The target is a MAGE domain-containing protein from Anopheles.

Target sequence: MPRPSQSRVSSSQSLSNSQLQTSQSADSSDDITAHVNAVVKAILNLSCNKAIIKRADLVNIALKGNGRILGRVLQDANIELKDIYGYTLVEVEKNKTMILCSTLPAGSMDELNDAYRRRYTLLYLILGYIFMKNGSVPETIVWEFLETIGIEEQQEHNYFGEVKKMYDSFFKQAYLARTKQALEGLNDEVTLISWGVRSKHEVSKKEILEGFCKVMNRNPVDFKTQYIEANGKDDEVDD

Starting binder sequence: MTFKEFLIKLVKKALDSFDDPKSIEKFEEIIEEAKKEGMKEGDVKKGEELIKKAEENGFWDYIVEILILLIFFF

The two are predicted to dock like this:
Amino acid sequence: MPRPSQSRVSSSQSLSNSQLQTSQSADSSDDITAHVNAVVKAILNLSCNKAIIKRADLVNIALKGNGRILGRVLQDANIELKDIYGYTLVEVEKNKTMILCSTLPAGSMDELNDAYRRRYTLLYLILGYIFMKNGSVPETIVWEFLETIGIEEQQEHNYFGEVKKMYDSFFKQAYLARTKQALEGLNDEVTLISWGVRSKHEVSKKEILEGFCKVMNRNPVDFKTQYIEANGKDDEVDD
Amino acid sequence: MTFKEFLIKLVKKALDSFDDPKSIEKFEEIIEEAKKEGMKEGDVKKGEELIKKAEENGFWDYIVEILILLIFFF
Repeated sequence: MPRPSQSRVSSSQSLSNSQLQTSQSADSSDDITAHVNAVVKAILNLSCNKAIIKRADLVNIALKGNGRILGRVLQDANIELKDIYGYTLVEVEKNKTMILCSTLPAGSMDELNDAYRRRYTLLYLILGYIFMKNGSVPETIVWEFLETIGIEEQQEHNYFGEVKKMYDSFFKQAYLARTKQALEGLNDEVTLISWGVRSKHEVSKKEILEGFCKVMNRNPVDFKTQYIEANGKDDEVDD
Repeated sequence: MTFKEFLIKLVKKALDSFDDPKSIEKFEEIIEEAKKEGMKEGDVKKGEELIKKAEENGFWDYIVEILILLIFFF
């Protein structure tokens, strides 16, 4: 047969007879299931400490370098992660990196141990500050705010501990994101801090705005920009 | 003393004293200092309500509320 792609037959069609199609179908089914299981296991292992997952690592660890099938396998893996584990995959950098996010509601801070409670206090302070500053803040301004209340980058804090490590870890876990912006008319750039993909999926802007307004005795509609964003049409994360 | 300055002092003390069962006494010292330095009577009342909430609801809710108030002033 002039077209049997023997080395690549798993991907193509075939003029082949029923016996060959049946054999390929059975092998393809076993290969798909085995690949999905391997990718799910790799995803669960690589997402320890909420780390960002690289597609290349999934290909190398779970697919023996066969990146061709990763897209199809990830679709099925994501279904299994949702249905069995209560997680979903979310892209951080298109076609390069992703994270594993919980589909469950955020837990109560009261139920965390002290170390996690301190960590998430700092995170939610920064997220709330960024949100009320219209979603993006220069990194120097974030640190000026934190330093006003005694949280200094280069010093251990009595409550928060090693602040620089904690702060840097928020970027490693995709809770915060850095973006470089060129200053017009200058050869300088500013680093802007915004919510990372994980925070967009795990943290409700509506709940933050409502909590803020409850403390301030204000209506959420008084904060027009934040109200629109919190109740807006962009609930899905599609950065 | 402005209310913003009071909140800054209050949160610094709270975070510094989080494991001290007498931390409420330290907060009362800060409110008395604020009165002495001429903080507005309405703001003193808000400060006293914050300290009362710390006594009733525990450290965590108190810290969260102060932090929310600080965001408003920045």

All structures and binding outcomes here are computed predictions, not experimental measurements.

## Mutant 1: Phe74Asn

Phe74Asn decreases predicted affinity. Phe74, the binder's C-terminal residue, rests against target Phe145 and Thr148, and its backbone hydrogen-bonds to target Lys133. Asparagine keeps that bond and the Phe145 contact but loses Thr148. Although binder Ile71 now reaches Phe145, a small amide probably covers this surface less well than an aromatic ring.

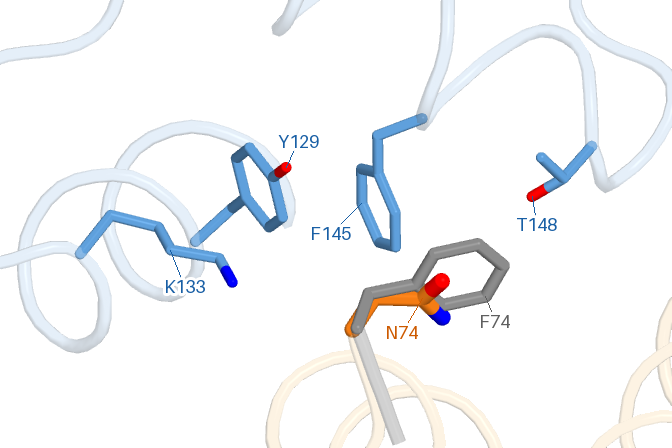
Phe74Asn beside target Tyr129, Lys133, Phe145 and Thr148, with the old side chain gray, the new one orange and target residues blue. Only one of the repeated predictions is pictured each time, with dashes for its possible hydrogen bonds; the text counts only contacts that most of the models share.

## Mutant 2: Asp16Lys

With Asp16Lys, predicted affinity falls sharply. This position in the binder's first helix keeps its backbone hydrogen bond to target Asn158, while binder Phe18 loses contact with that residue. The charge reversal may be unfavorable, but the contacts alone do not explain so large a drop.

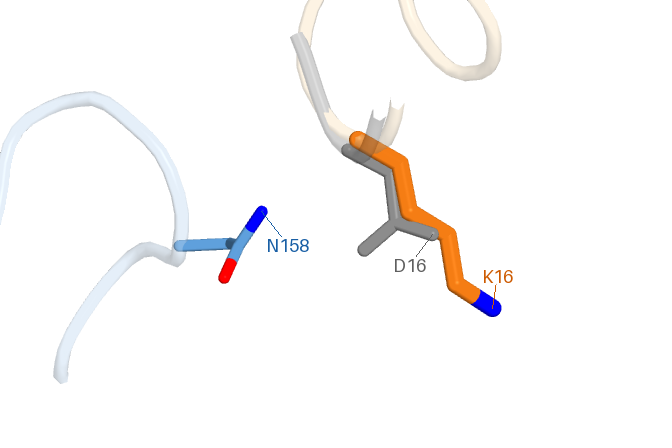
Asp16Lys beside target Asn158.

## Mutant 3: Leu15Tyr

Leu15Tyr is predicted to be beneficial, and this mutant becomes the parent sequence. Leucine, in the first helix, lies against target His157, Tyr159 and Phe160. Tyrosine gives up Phe160, adds Gly150 and Ile151, and hydrogen-bonds to the backbone of target Ile149. A ring with a polar tip plausibly suits this mix of side chains and accessible backbone.

Neighboring contacts adjust too. Binder Asp16 gains a hydrogen bond to target Asn158, and binder Ile63 meets target Tyr159. Binder Lys12 moves from target Ile149 to Gly150, while binder Ile8 and Val11 lose their packing on target Thr148 and Ile149, respectively.

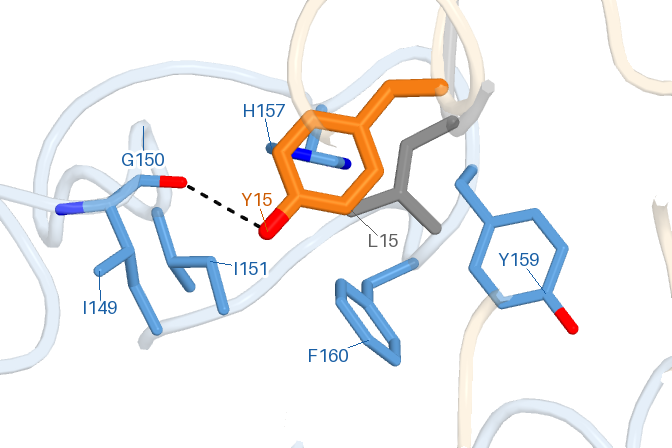
Leu15Tyr among target Ile149, Gly150, Ile151, His157, Tyr159 and Phe160.

## Mutant 4: Phe74Asn

In the Tyr15 background, Phe74Asn is predicted to be deleterious. The parent's ring now touches target Ile149 as well as Phe145 and Thr148, and asparagine retains only Phe145 and the backbone bond to Lys133. A new contact between binder Trp60 and target Arg118 apparently cannot make up for the lost packing.

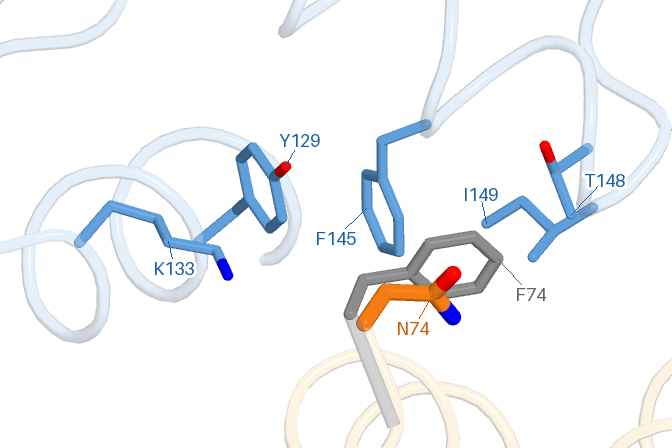
Phe74Asn near target Tyr129, Lys133, Phe145, Thr148 and Ile149.

## Mutant 5: Phe74Lys

Phe74Lys causes a large decrease in predicted affinity. Lysine loses the packing on target Phe145, Thr148 and Ile149, along with the backbone bond to Lys133, which it now only grazes. Placing a positive charge beside a target lysine and a largely nonpolar patch may explain why it fares worse than asparagine.

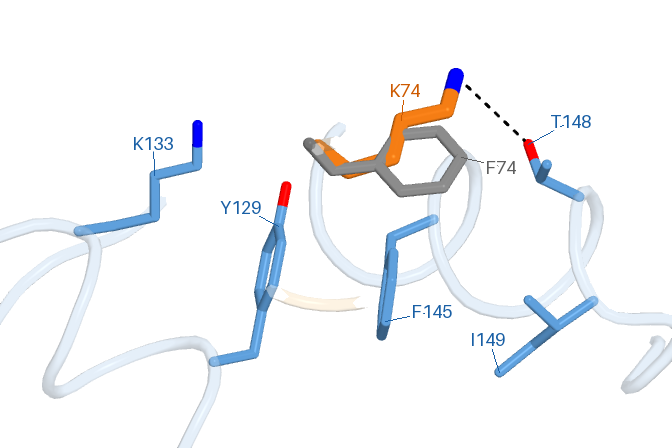
Phe74Lys near target Tyr129, Lys133, Phe145, Thr148 and Ile149.

## Mutant 6: Leu70Ser

Predicted affinity decreases with Leu70Ser. Leu70, in the binder's fourth helix, sits against target Ile149, whereas serine just brushes Ile149 and Phe145. The short, polar side chain probably leaves this hydrophobic spot underfilled.

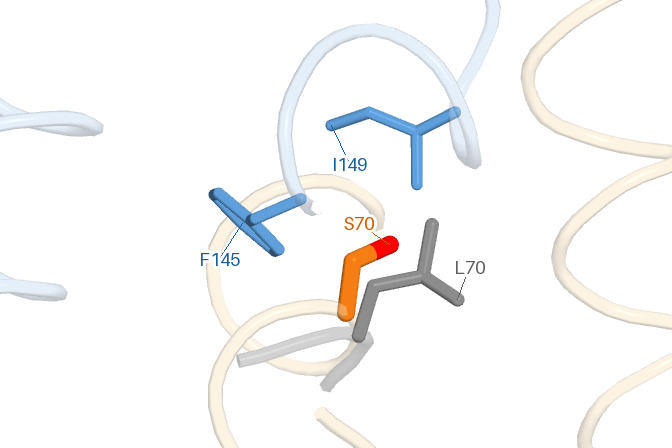
Leu70Ser beside target Phe145 and Ile149.

## Mutant 7: Tyr15Gln

Tyr15Gln is predicted to be strongly deleterious. Glutamine preserves the hydrogen bond to the target Ile149 backbone and adds bonds to target His157 and Asn158, the latter through its own backbone. However, it loses target Ile151 and Tyr159, and the binder's Asp16 bond to Asn158 and Ile63 contact with Tyr159 disappear. Extra hydrogen bonds seem a poor substitute for the ring's packing.

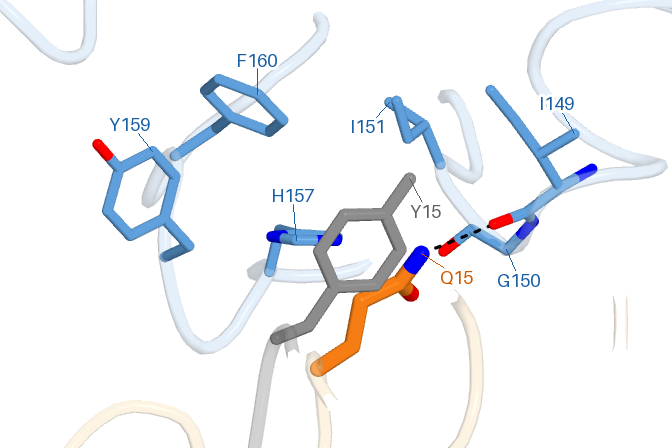
Tyr15Gln among target Ile149, Gly150, Ile151, His157, Tyr159 and Phe160.

## Mutant 8: Glu65Ile

Glu65Ile lowers predicted affinity substantially. Either side chain at this fourth-helix position touches target Val215, but the binder shifts on the target. Despite some new contacts, binder Tyr15 loses target Gly150, Asp16 loses its bond to target Asn158, and Phe18 leaves target Arg118. Isoleucine looks like a natural partner for valine, yet the cost may lie in the altered placement, whose cause is unclear.

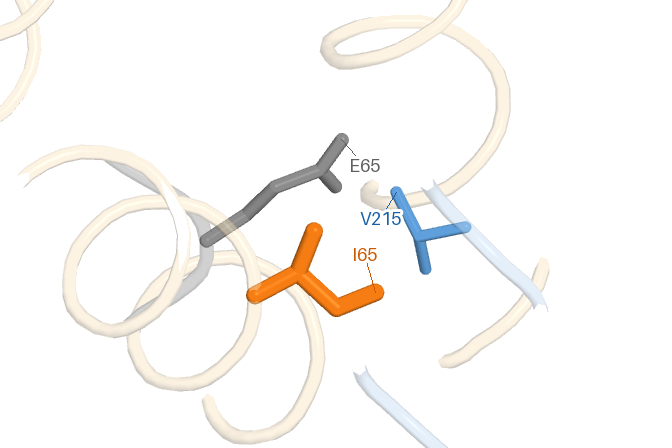
Glu65Ile beside target Val215.

## Mutant 9: Leu70Phe

For Leu70Phe, predicted affinity drops steeply. The ring keeps leucine's contact with target Ile149 and adds Phe145 and Thr148, both also partners of binder Phe74. Meanwhile, Phe74 loses its backbone bond to target Lys133, and binder Lys12 and Tyr15 come away from target Gly150. The larger side chain probably crowds its neighbors.

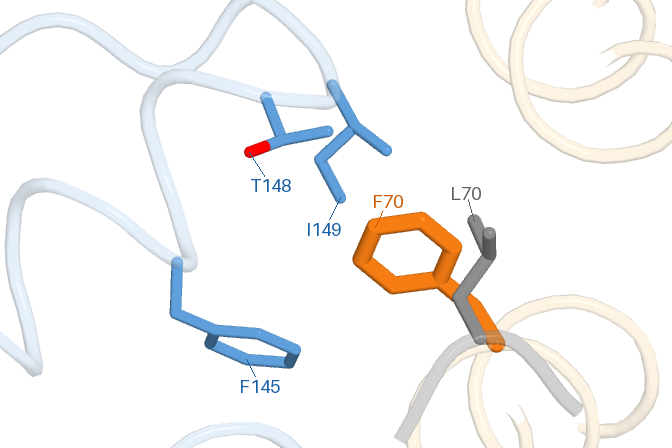
Leu70Phe against target Phe145, Thr148 and Ile149.

## Mutant 10: Tyr15Pro

Tyr15Pro reduces predicted affinity. Proline touches only target Tyr159, giving up tyrosine's other packing and its bond to the Ile149 backbone. Binder Asp16, Phe18 and Ile63 also lose interactions. Proline lacks the ring's reach and can distort a helix, though the contacts do not explain why it is less costly than glutamine.

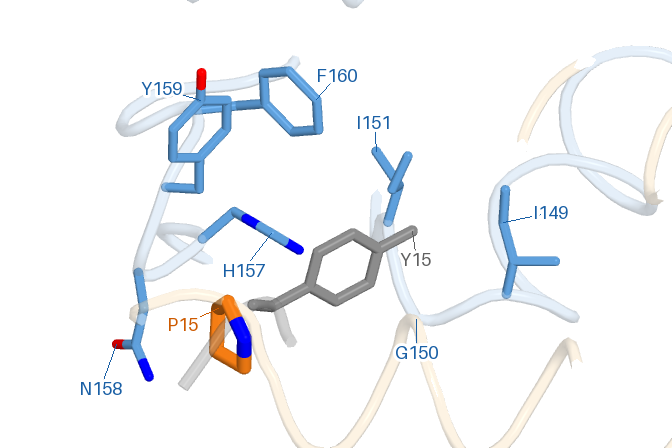
Tyr15Pro near target Ile149, Gly150, Ile151, His157, Asn158, Tyr159 and Phe160.

## Mutant 11: Val11Ile

Predicted affinity increases with Val11Ile, which joins Tyr15 in the parent sequence. Both valine and isoleucine at this first-helix position make only glancing contact with target Ile149, so the contacts do not account for the gain. The extra methylene might improve packing within the binder.

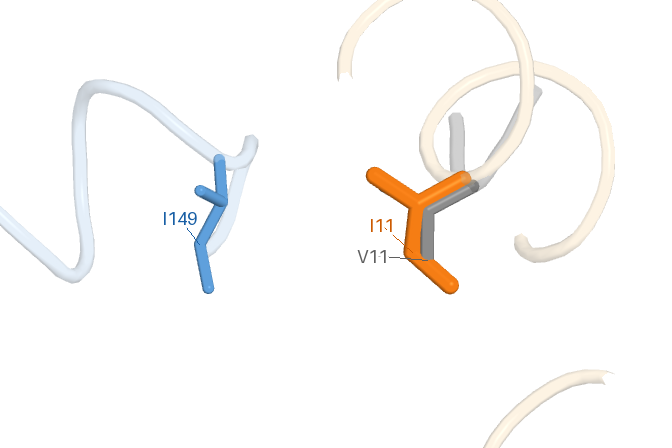
Val11Ile beside target Ile149.

## Mutant 12: Leu70Asn

Leu70Asn is predicted to be deleterious. Leucine's contact with target Ile149 is lost, and asparagine finds no consistent partner, although binder Lys12 now reaches Ile149. Together with serine and phenylalanine, this suggests that the position needs a nonpolar side chain of moderate size.

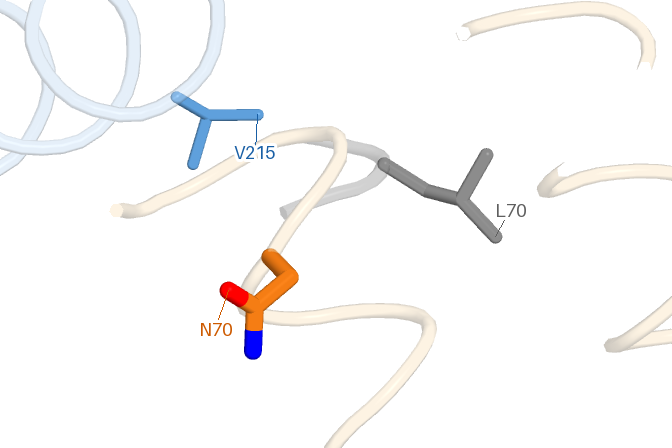
Leu70Asn, with the old binder overlaid on the new pose and target Val215 drawn.

## Mutant 13: Trp60Tyr

Trp60Tyr is predicted to be neutral, and the parent sequence keeps tryptophan. In the fourth helix, Trp60 spreads across target Met109, Arg117, Arg118 and Tyr159. Tyrosine retains only Arg117 but hydrogen-bonds to target Thr121, which may offset its smaller footprint.

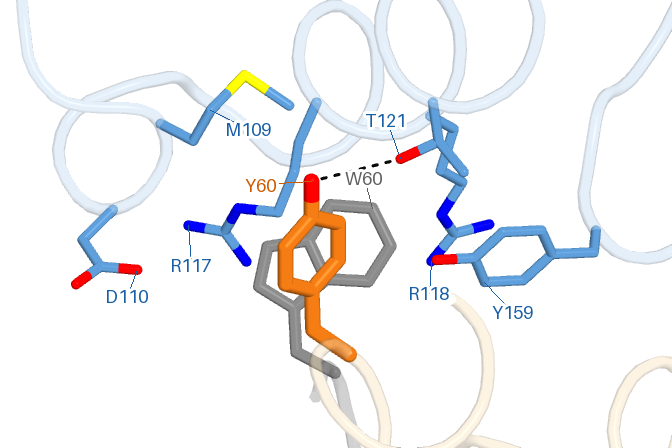
Trp60Tyr near target Met109, Asp110, Arg117, Arg118, Thr121 and Tyr159.

## Mutant 14: Phe72Met

Phe72Met leaves predicted affinity essentially unchanged and is not carried forward. Near the end of the fourth helix, methionine preserves phenylalanine's contacts with target Met216 and Phe223 and adds Met132. A flexible nonpolar chain appears to serve this hydrophobic patch about as well as a ring.

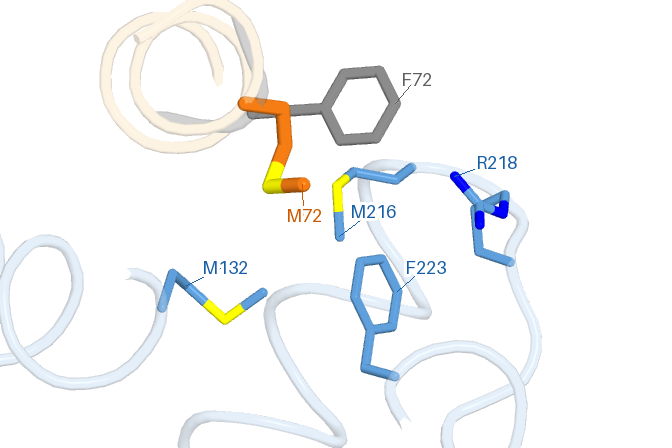
Phe72Met among target Met132, Met216, Arg218 and Phe223.

## Mutant 15: Phe74Asn

With Ile11 and Tyr15 in place, Phe74Asn again decreases predicted affinity. Asparagine holds on to target Phe145 and the backbone bond to Lys133 but loses Thr148 and Ile149. Binder Ile71 picks up target Phe145, while binder Lys12 loses target Gly150. The same result in each background supports a role for the ring's packing.

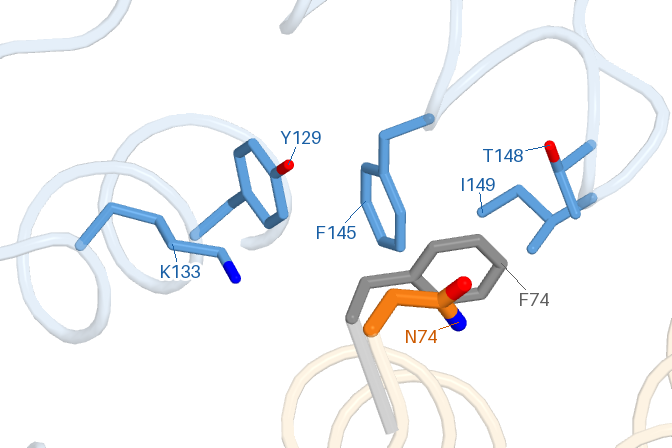
Phe74Asn near target Tyr129, Lys133, Phe145, Thr148 and Ile149.

## What the predictions favor

The best design is Val11Ile + Leu15Tyr, with a confidently modelled interface and much higher predicted affinity than the starting binder.

Final binder sequence: MTFKEFLIKLIKKAYDSFDDPKSIEKFEEIIEEAKKEGMKEGDVKKGEELIKKAEENGFWDYIVEILILLIFFF

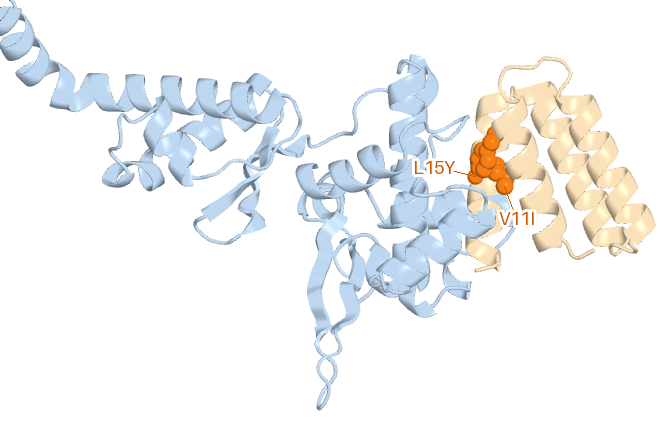
The final complex, with the target pale blue, the binder pale orange and the side chains that differ from the start as orange spheres.

The predictions favor a largely hydrophobic fourth helix. Binder Leu67, Ile68, Leu69 and Ile71, all left unmutated, cover a target surface that includes Leu125, Tyr129, Met132, Phe212 and Val215. Binder position 70 does best with leucine against target Ile149, and position 74 with phenylalanine against target Phe145, Thr148 and Ile149, its backbone bonded to Lys133. There is more latitude at position 60, which accepts tryptophan or tyrosine, and at 72, which accepts phenylalanine or methionine.

In the first helix, the predictions favor Tyr15, which both packs along the target loop from Gly150 to Phe160 and hydrogen-bonds to the Ile149 backbone. Beside it, binder Asp16 bonds to target Asn158, and binder Phe18 lies against target Arg118, Asn158 and Tyr159. Isoleucine is preferred to valine at position 11, for reasons the contacts leave open.

The changes to avoid are small polar residues or a bulky ring at 70, asparagine or lysine at 74, glutamine or proline at 15, lysine at 16, and isoleucine in place of Glu65. An added contact or hydrogen bond is no guarantee of higher predicted affinity when neighboring interactions are lost.